# A nanobody against a tetratricopeptide repeat protein

Our target is a tetratricopeptide repeat protein from Enterobacterales, possibly just one domain of it. The site is largely helical, mixing aromatic and aliphatic side chains with charged ones.

Target sequence: SWIDQGVNLDEGMKMIRRAVDQRPDDGYIVDSLGWAYYRIGNFEEATKHLERAIDLKPEDPTINDHLGDAYWRVGRKLEARFQ

Starting nanobody: QVQLQESGGGLVQPGGSLRLSCAASGRTYERYAMSWFRQAPGKEREFVAVAFSVGGYTFYADSVQGRFTVSRDDAKNTVYLQMNSLKPEDTAVYYCAILENGPGGSLNEYWGQGTQVTVSA

All structures and binding effects here are computed predictions, with no experiment behind them. Numbering runs sequentially along each chain, rather than by an antibody scheme. Each step makes substitutions in the best nanobody so far, the parent sequence, and is compared with it.

## CDR1 and the CDR2 aromatics

We begin with Arg31 to Asn in CDR1, plus Tyr57 to Met and Phe59 to Gln in CDR2. Predicted binding is weaker. In the parent, Arg31 forms a salt bridge with target Asp55, Tyr57 lies against target Gly68 and Tyr71, and Phe59 covers target Trp72, Gly75, Arg76 and Glu79. The variant has no reliable placement, but losing a charge and two rings plausibly costs it.

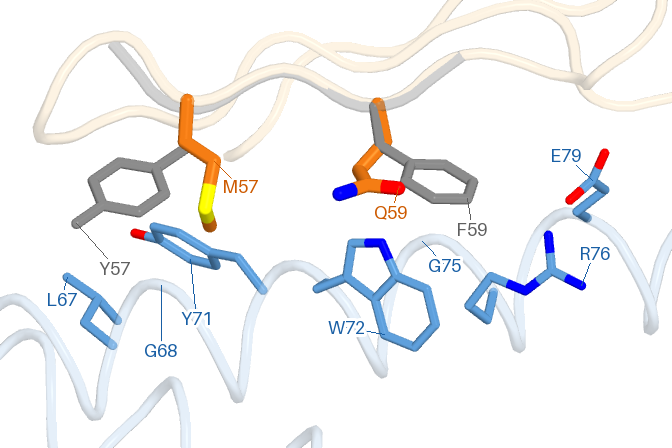
Tyr57 to Met and Phe59 to Gln on the parent's pose, old side chains gray and new orange, with target residues including Tyr71 and Trp72 blue. Dashes in these pictures mark polar contacts in a single prediction; some don't hold up in repeat predictions, and the text doesn't count them.

Arg31 to Ala, with Gly104 to Arg in CDR3, ranks far worse. Alanine cannot pair with target Asp55, while Gly104 has no consistent contact to lose. With the new geometry uncertain, either substitution could be responsible.

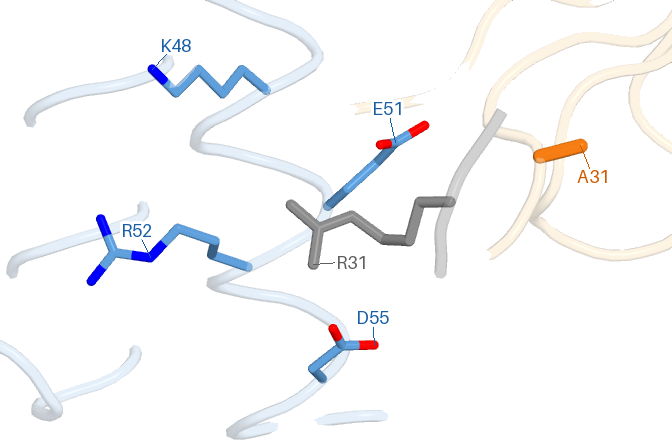
Arg31 to Ala on the parent's pose, near target Glu51 and Asp55.

## CDR2 and CDR3 around target Tyr71 and Glu44

Phe52 to Gly in CDR2 and Asn101 to Asp in CDR3 are predicted to impair binding greatly. The parent's Phe52 rests on target Tyr71 and Val74, and Asn101 hydrogen-bonds to the backbone of target Glu44. We get no dependable structure, but can infer a lost hydrophobic contact and an acid facing an acid.

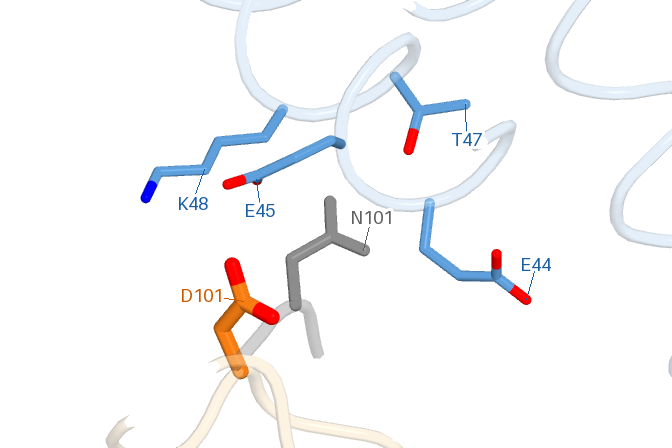
Asn101 to Asp on the parent's pose, near target Glu44 and Lys48.

The next step, Asn101 to Glu and Leu107 to Ile in CDR3, ranks far worse. Both original residues touch target Glu44. Charge repulsion may contribute, as may isoleucine's different branching, though the new contacts are unresolved.

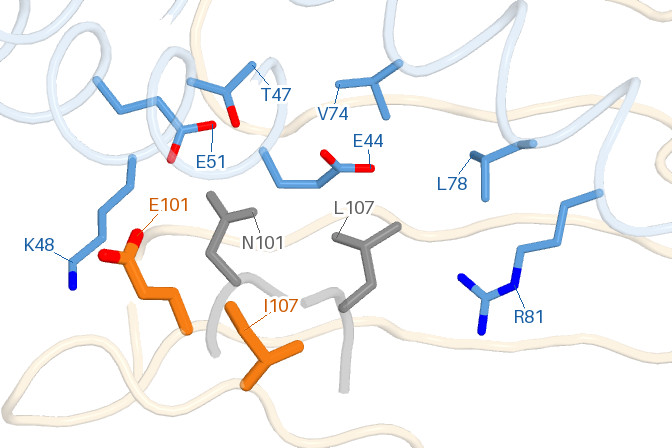
Asn101 to Glu and Leu107 to Ile on the parent's pose, near target Glu44 and Arg81.

With Val54 to Tyr and Tyr57 to Ile in CDR2, predicted binding is much weaker. Val54 fits among target Glu51, Leu67 and Tyr71, where tyrosine may be too large. Isoleucine, meanwhile, lacks the ring and hydroxyl of Tyr57, which hydrogen-bonds to the backbone of target Asn64. No clear pose emerges to test either idea.

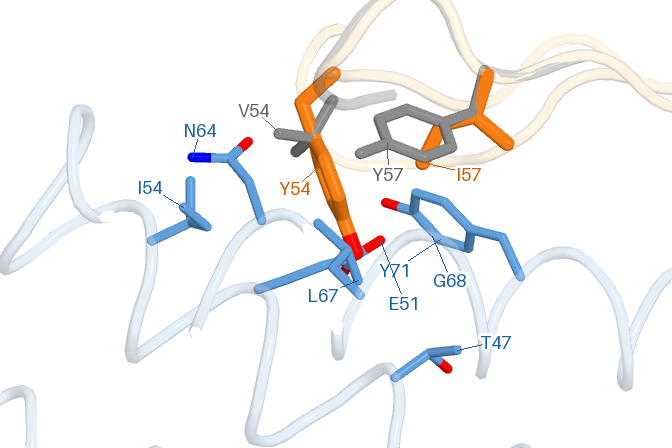
Val54 to Tyr and Tyr57 to Ile on the parent's pose, near target Leu67 and Tyr71.

## The loops facing target Asp55 and Asn64

Now take Arg31 to Lys with Gly55 to Arg in CDR2. Predicted binding is much stronger, and this becomes the parent sequence. Lys31 keeps the salt bridge to target Asp55 and also touches target Glu51. Where glycine has no lasting contact, Arg55 hydrogen-bonds to target Asn64, lies against it, and bonds to the backbone of target Pro58. That added reach is an attractive explanation, although the substitutions are not separated.

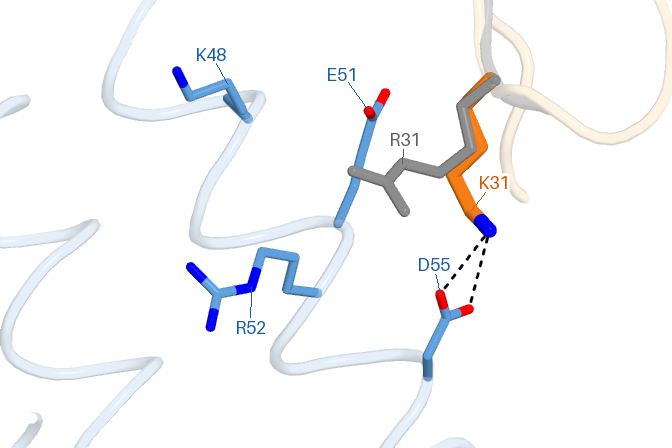
Arg31 to Lys, near target Glu51 and Asp55.

Arg55 to Thr and Phe59 to Glu rank far worse. The modelled nanobody moves elsewhere: Thr55 hydrogen-bonds to target Asp10, while Glu59 pairs with target Arg17 and touches target Ile40. These contacts apparently cannot replace those around target Asn64 and Trp72, so a new salt bridge need not mean progress.

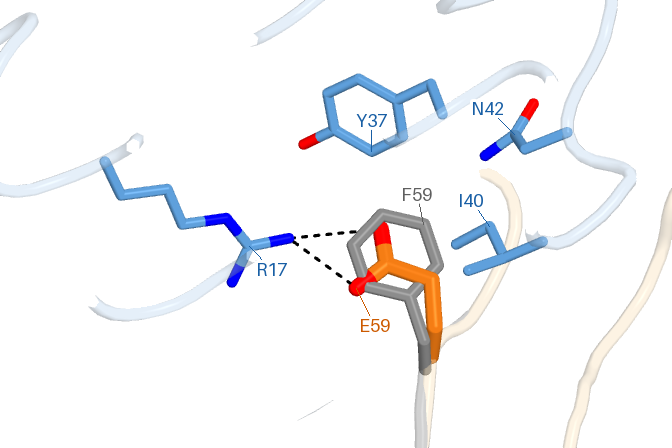
Phe59 to Glu near target Arg17 and Ile40, with the parent laid onto the new pose.

For Val54 to Ala with Arg55 to Gly, predicted binding is much weaker. Glycine gives up the hydrogen bonds to target Pro58 and Asn64, and alanine offers less surface to target Leu67 and Tyr71. Both losses may matter, though the variant's placement is uncertain.

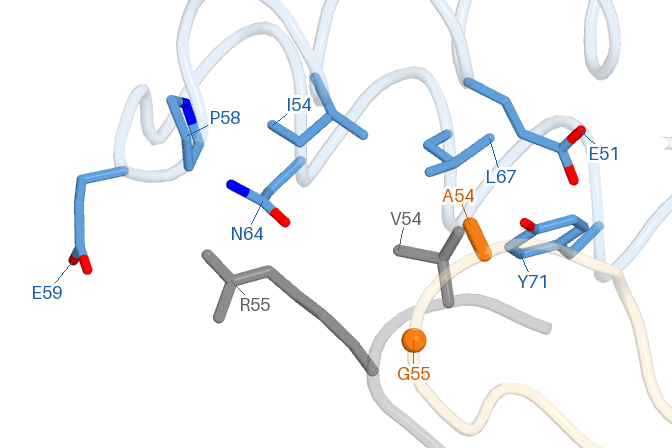
Val54 to Ala and Arg55 to Gly, near target Pro58, Asn64 and Leu67.

## CDR2 along target Tyr71 to Leu78

Val50 to Tyr in CDR2, together with Asn101 to Ser, is predicted to impair binding severely. In the parent, Val50 meets target Leu78 and Asn101 meets target Glu44. Tyrosine might crowd the first contact and serine fall short of the second, but there is no trustworthy structure to check.

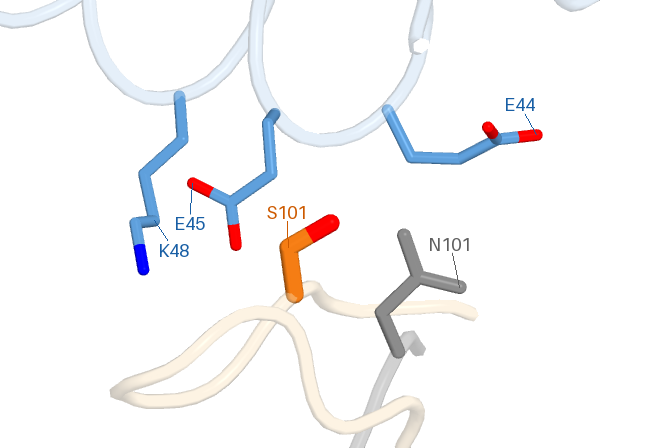
Asn101 to Ser on the parent's pose, near target Glu44 and Lys48.

Combining Phe52 to Tyr, Ser53 to Pro and Arg55 to Gln gives a variant that ranks far worse. Its pose is unsettled, so we reason from the parent. Proline removes Ser53's hydrogen bond to target Glu51, glutamine has less reach toward target Pro58, and tyrosine brings a hydroxyl to the hydrophobic contact with target Tyr71 and Val74.

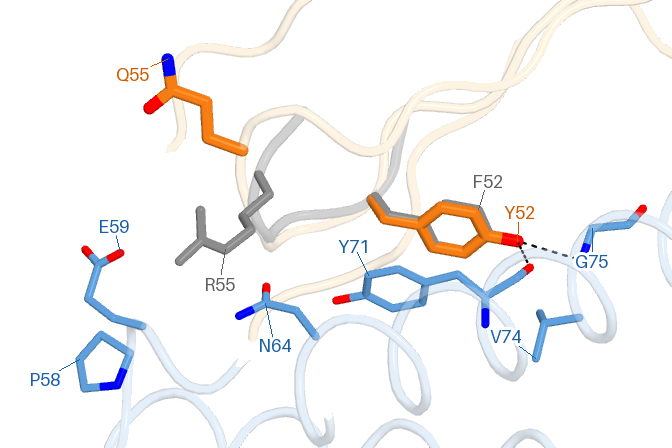
Phe52 to Tyr and Arg55 to Gln, near target Asn64, Tyr71 and Val74.

Pair Phe52 to Tyr with Tyr57 to His, and predicted binding is much weaker. Both parent rings lean on target Tyr71. The new contacts cannot be assigned, but staying aromatic seems insufficient, perhaps because both replacements are more polar.

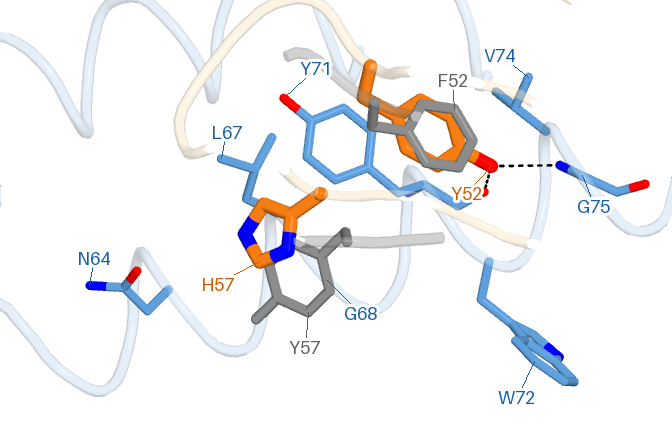
Phe52 to Tyr and Tyr57 to His, near target Asn64 and Tyr71.

Tyr57 to Trp and Phe59 to Lys rank far worse. Tryptophan may not reproduce tyrosine's bond to target Asn64, and flexible, charged lysine is probably a poor substitute for a flat ring over target Trp72 and Gly75. No firm arrangement is predicted.

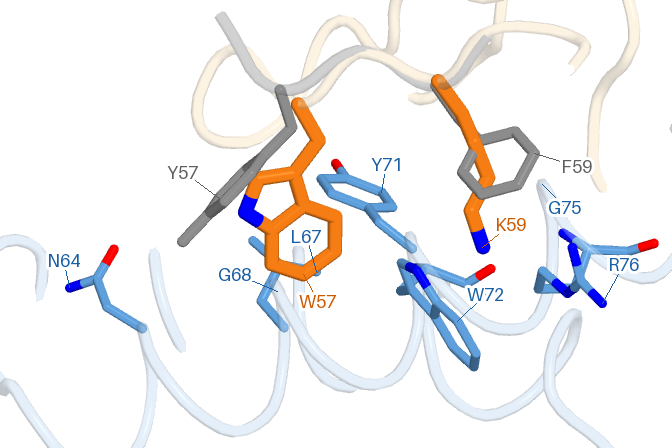
Tyr57 to Trp and Phe59 to Lys on the parent's pose, near target Tyr71 and Trp72.

## CDR3 and its neighboring loops

In CDR3, Leu99 to Val and Asn101 to Phe are predicted to improve binding, and both enter the parent sequence. Leu99 only grazes target Leu78 and Phe82, whereas Val99 settles against Leu78. Phe101 keeps the contact with target Glu44 and extends to target Val74. Elsewhere, the Val54 backbone gains a hydrogen bond to target Tyr71, and Glu109 now rests against target Arg81. Together, the substitutions seem to tighten the hydrophobic fit.

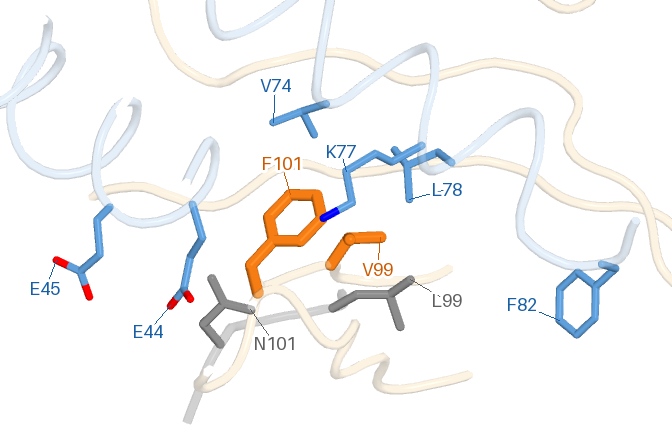
Leu99 to Val and Asn101 to Phe, near target Glu44, Val74 and Leu78.

Next come Phe52 to Leu, Phe59 to Trp and, in CDR3, Gly105 to Arg. Predicted binding is much weaker. Leucine may cover target Tyr71 less well, tryptophan may crowd target Gly75, and replacing Gly105, which has no stable contact, may constrain its loop. Without a credible pose, we cannot choose among these.

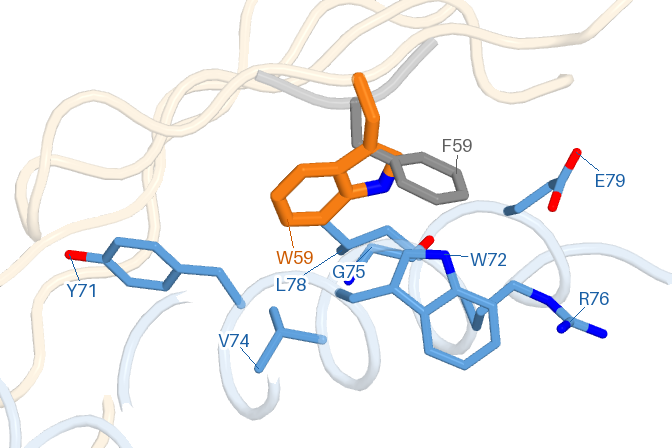
Phe59 to Trp on the parent's pose, near target Trp72, Gly75 and Arg76.

Glu30 to Asp and Lys31 to Arg in CDR1, with Val99 to Pro, rank better and are carried forward. Position 30 still has no regular partner, Arg31 keeps lysine's contacts with target Glu51 and Asp55, and Pro99 sits on target Leu78 as valine does. Arg55 even loses its packing against target Asn64. The contacts do not explain this gain.

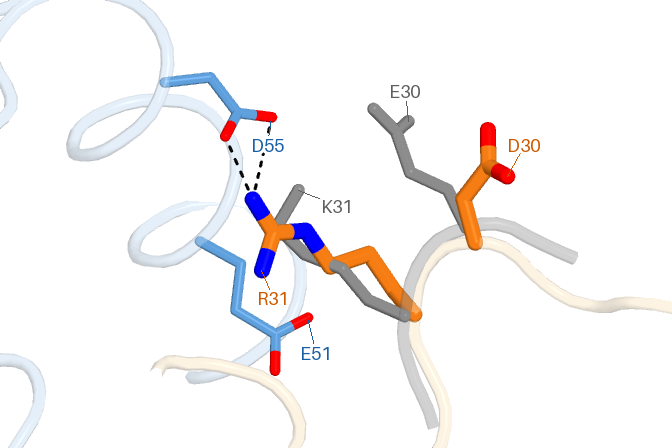
Glu30 to Asp and Lys31 to Arg, with target Glu51 and Asp55.

Arg31 to Lys, with Phe101 to His and Glu109 to Lys in CDR3, is predicted to impair binding greatly. The parent's Glu109 forms a salt bridge with target Arg81, which lysine would likely repel. Histidine is also more polar than Phe101, which here spans target Glu44, Val74 and Lys77. Lys31 is tolerated earlier, so suspicion falls on CDR3, although the variant cannot be reliably positioned.

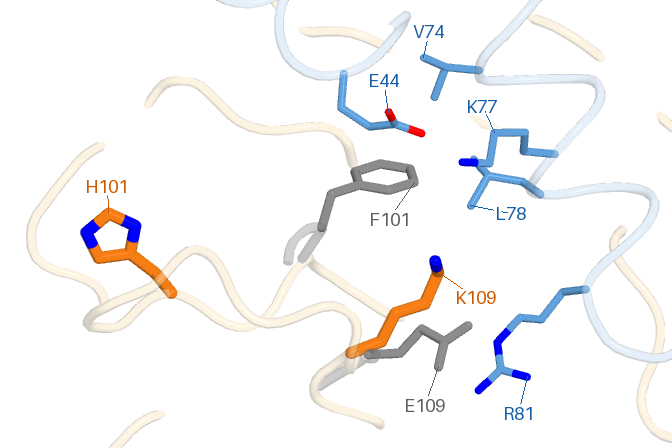
Phe101 to His and Glu109 to Lys on the parent's pose, near target Val74 and Arg81.

## The whole interface

The best design carries Glu30 to Asp, Gly55 to Arg, Leu99 to Pro and Asn101 to Phe, and its predicted binding is much stronger than the starting nanobody's.

Final sequence: QVQLQESGGGLVQPGGSLRLSCAASGRTYDRYAMSWFRQAPGKEREFVAVAFSVRGYTFYADSVQGRFTVSRDDAKNTVYLQMNSLKPEDTAVYYCAIPEFGPGGSLNEYWGQGTQVTVSA

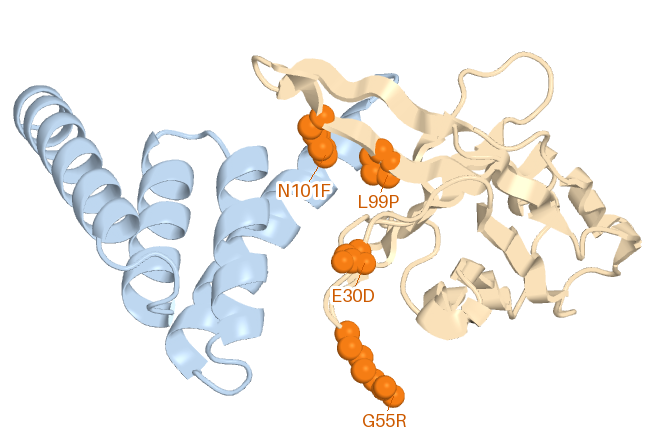
The final complex, target pale blue and nanobody pale orange, with side chains that differ from the start as orange spheres.

So what does this target want? The predictions favor a closely fitted CDR2 surface of Phe52, Val54, Tyr57 and Phe59 along the helix bearing target Tyr71, with Ser53 bonding to target Glu51. Framework aromatics Phe37, Phe47 and Trp111 continue that surface over target Leu78 and Phe82. In CDR3, they favor compact valine or proline at 99 together with phenylalanine at 101.

Around this core, they favor a positive side chain at 31 for target Asp55 and a negative one at 109 for target Arg81. Arg55 accompanies a large predicted gain, though it has no steady contact in the final complex.

The combinations to avoid resize the CDR2 core or make it more polar, put an acid at 101 beside target Glu44, or remove either salt bridge. Since every step changes several residues, each single-position preference remains an inference.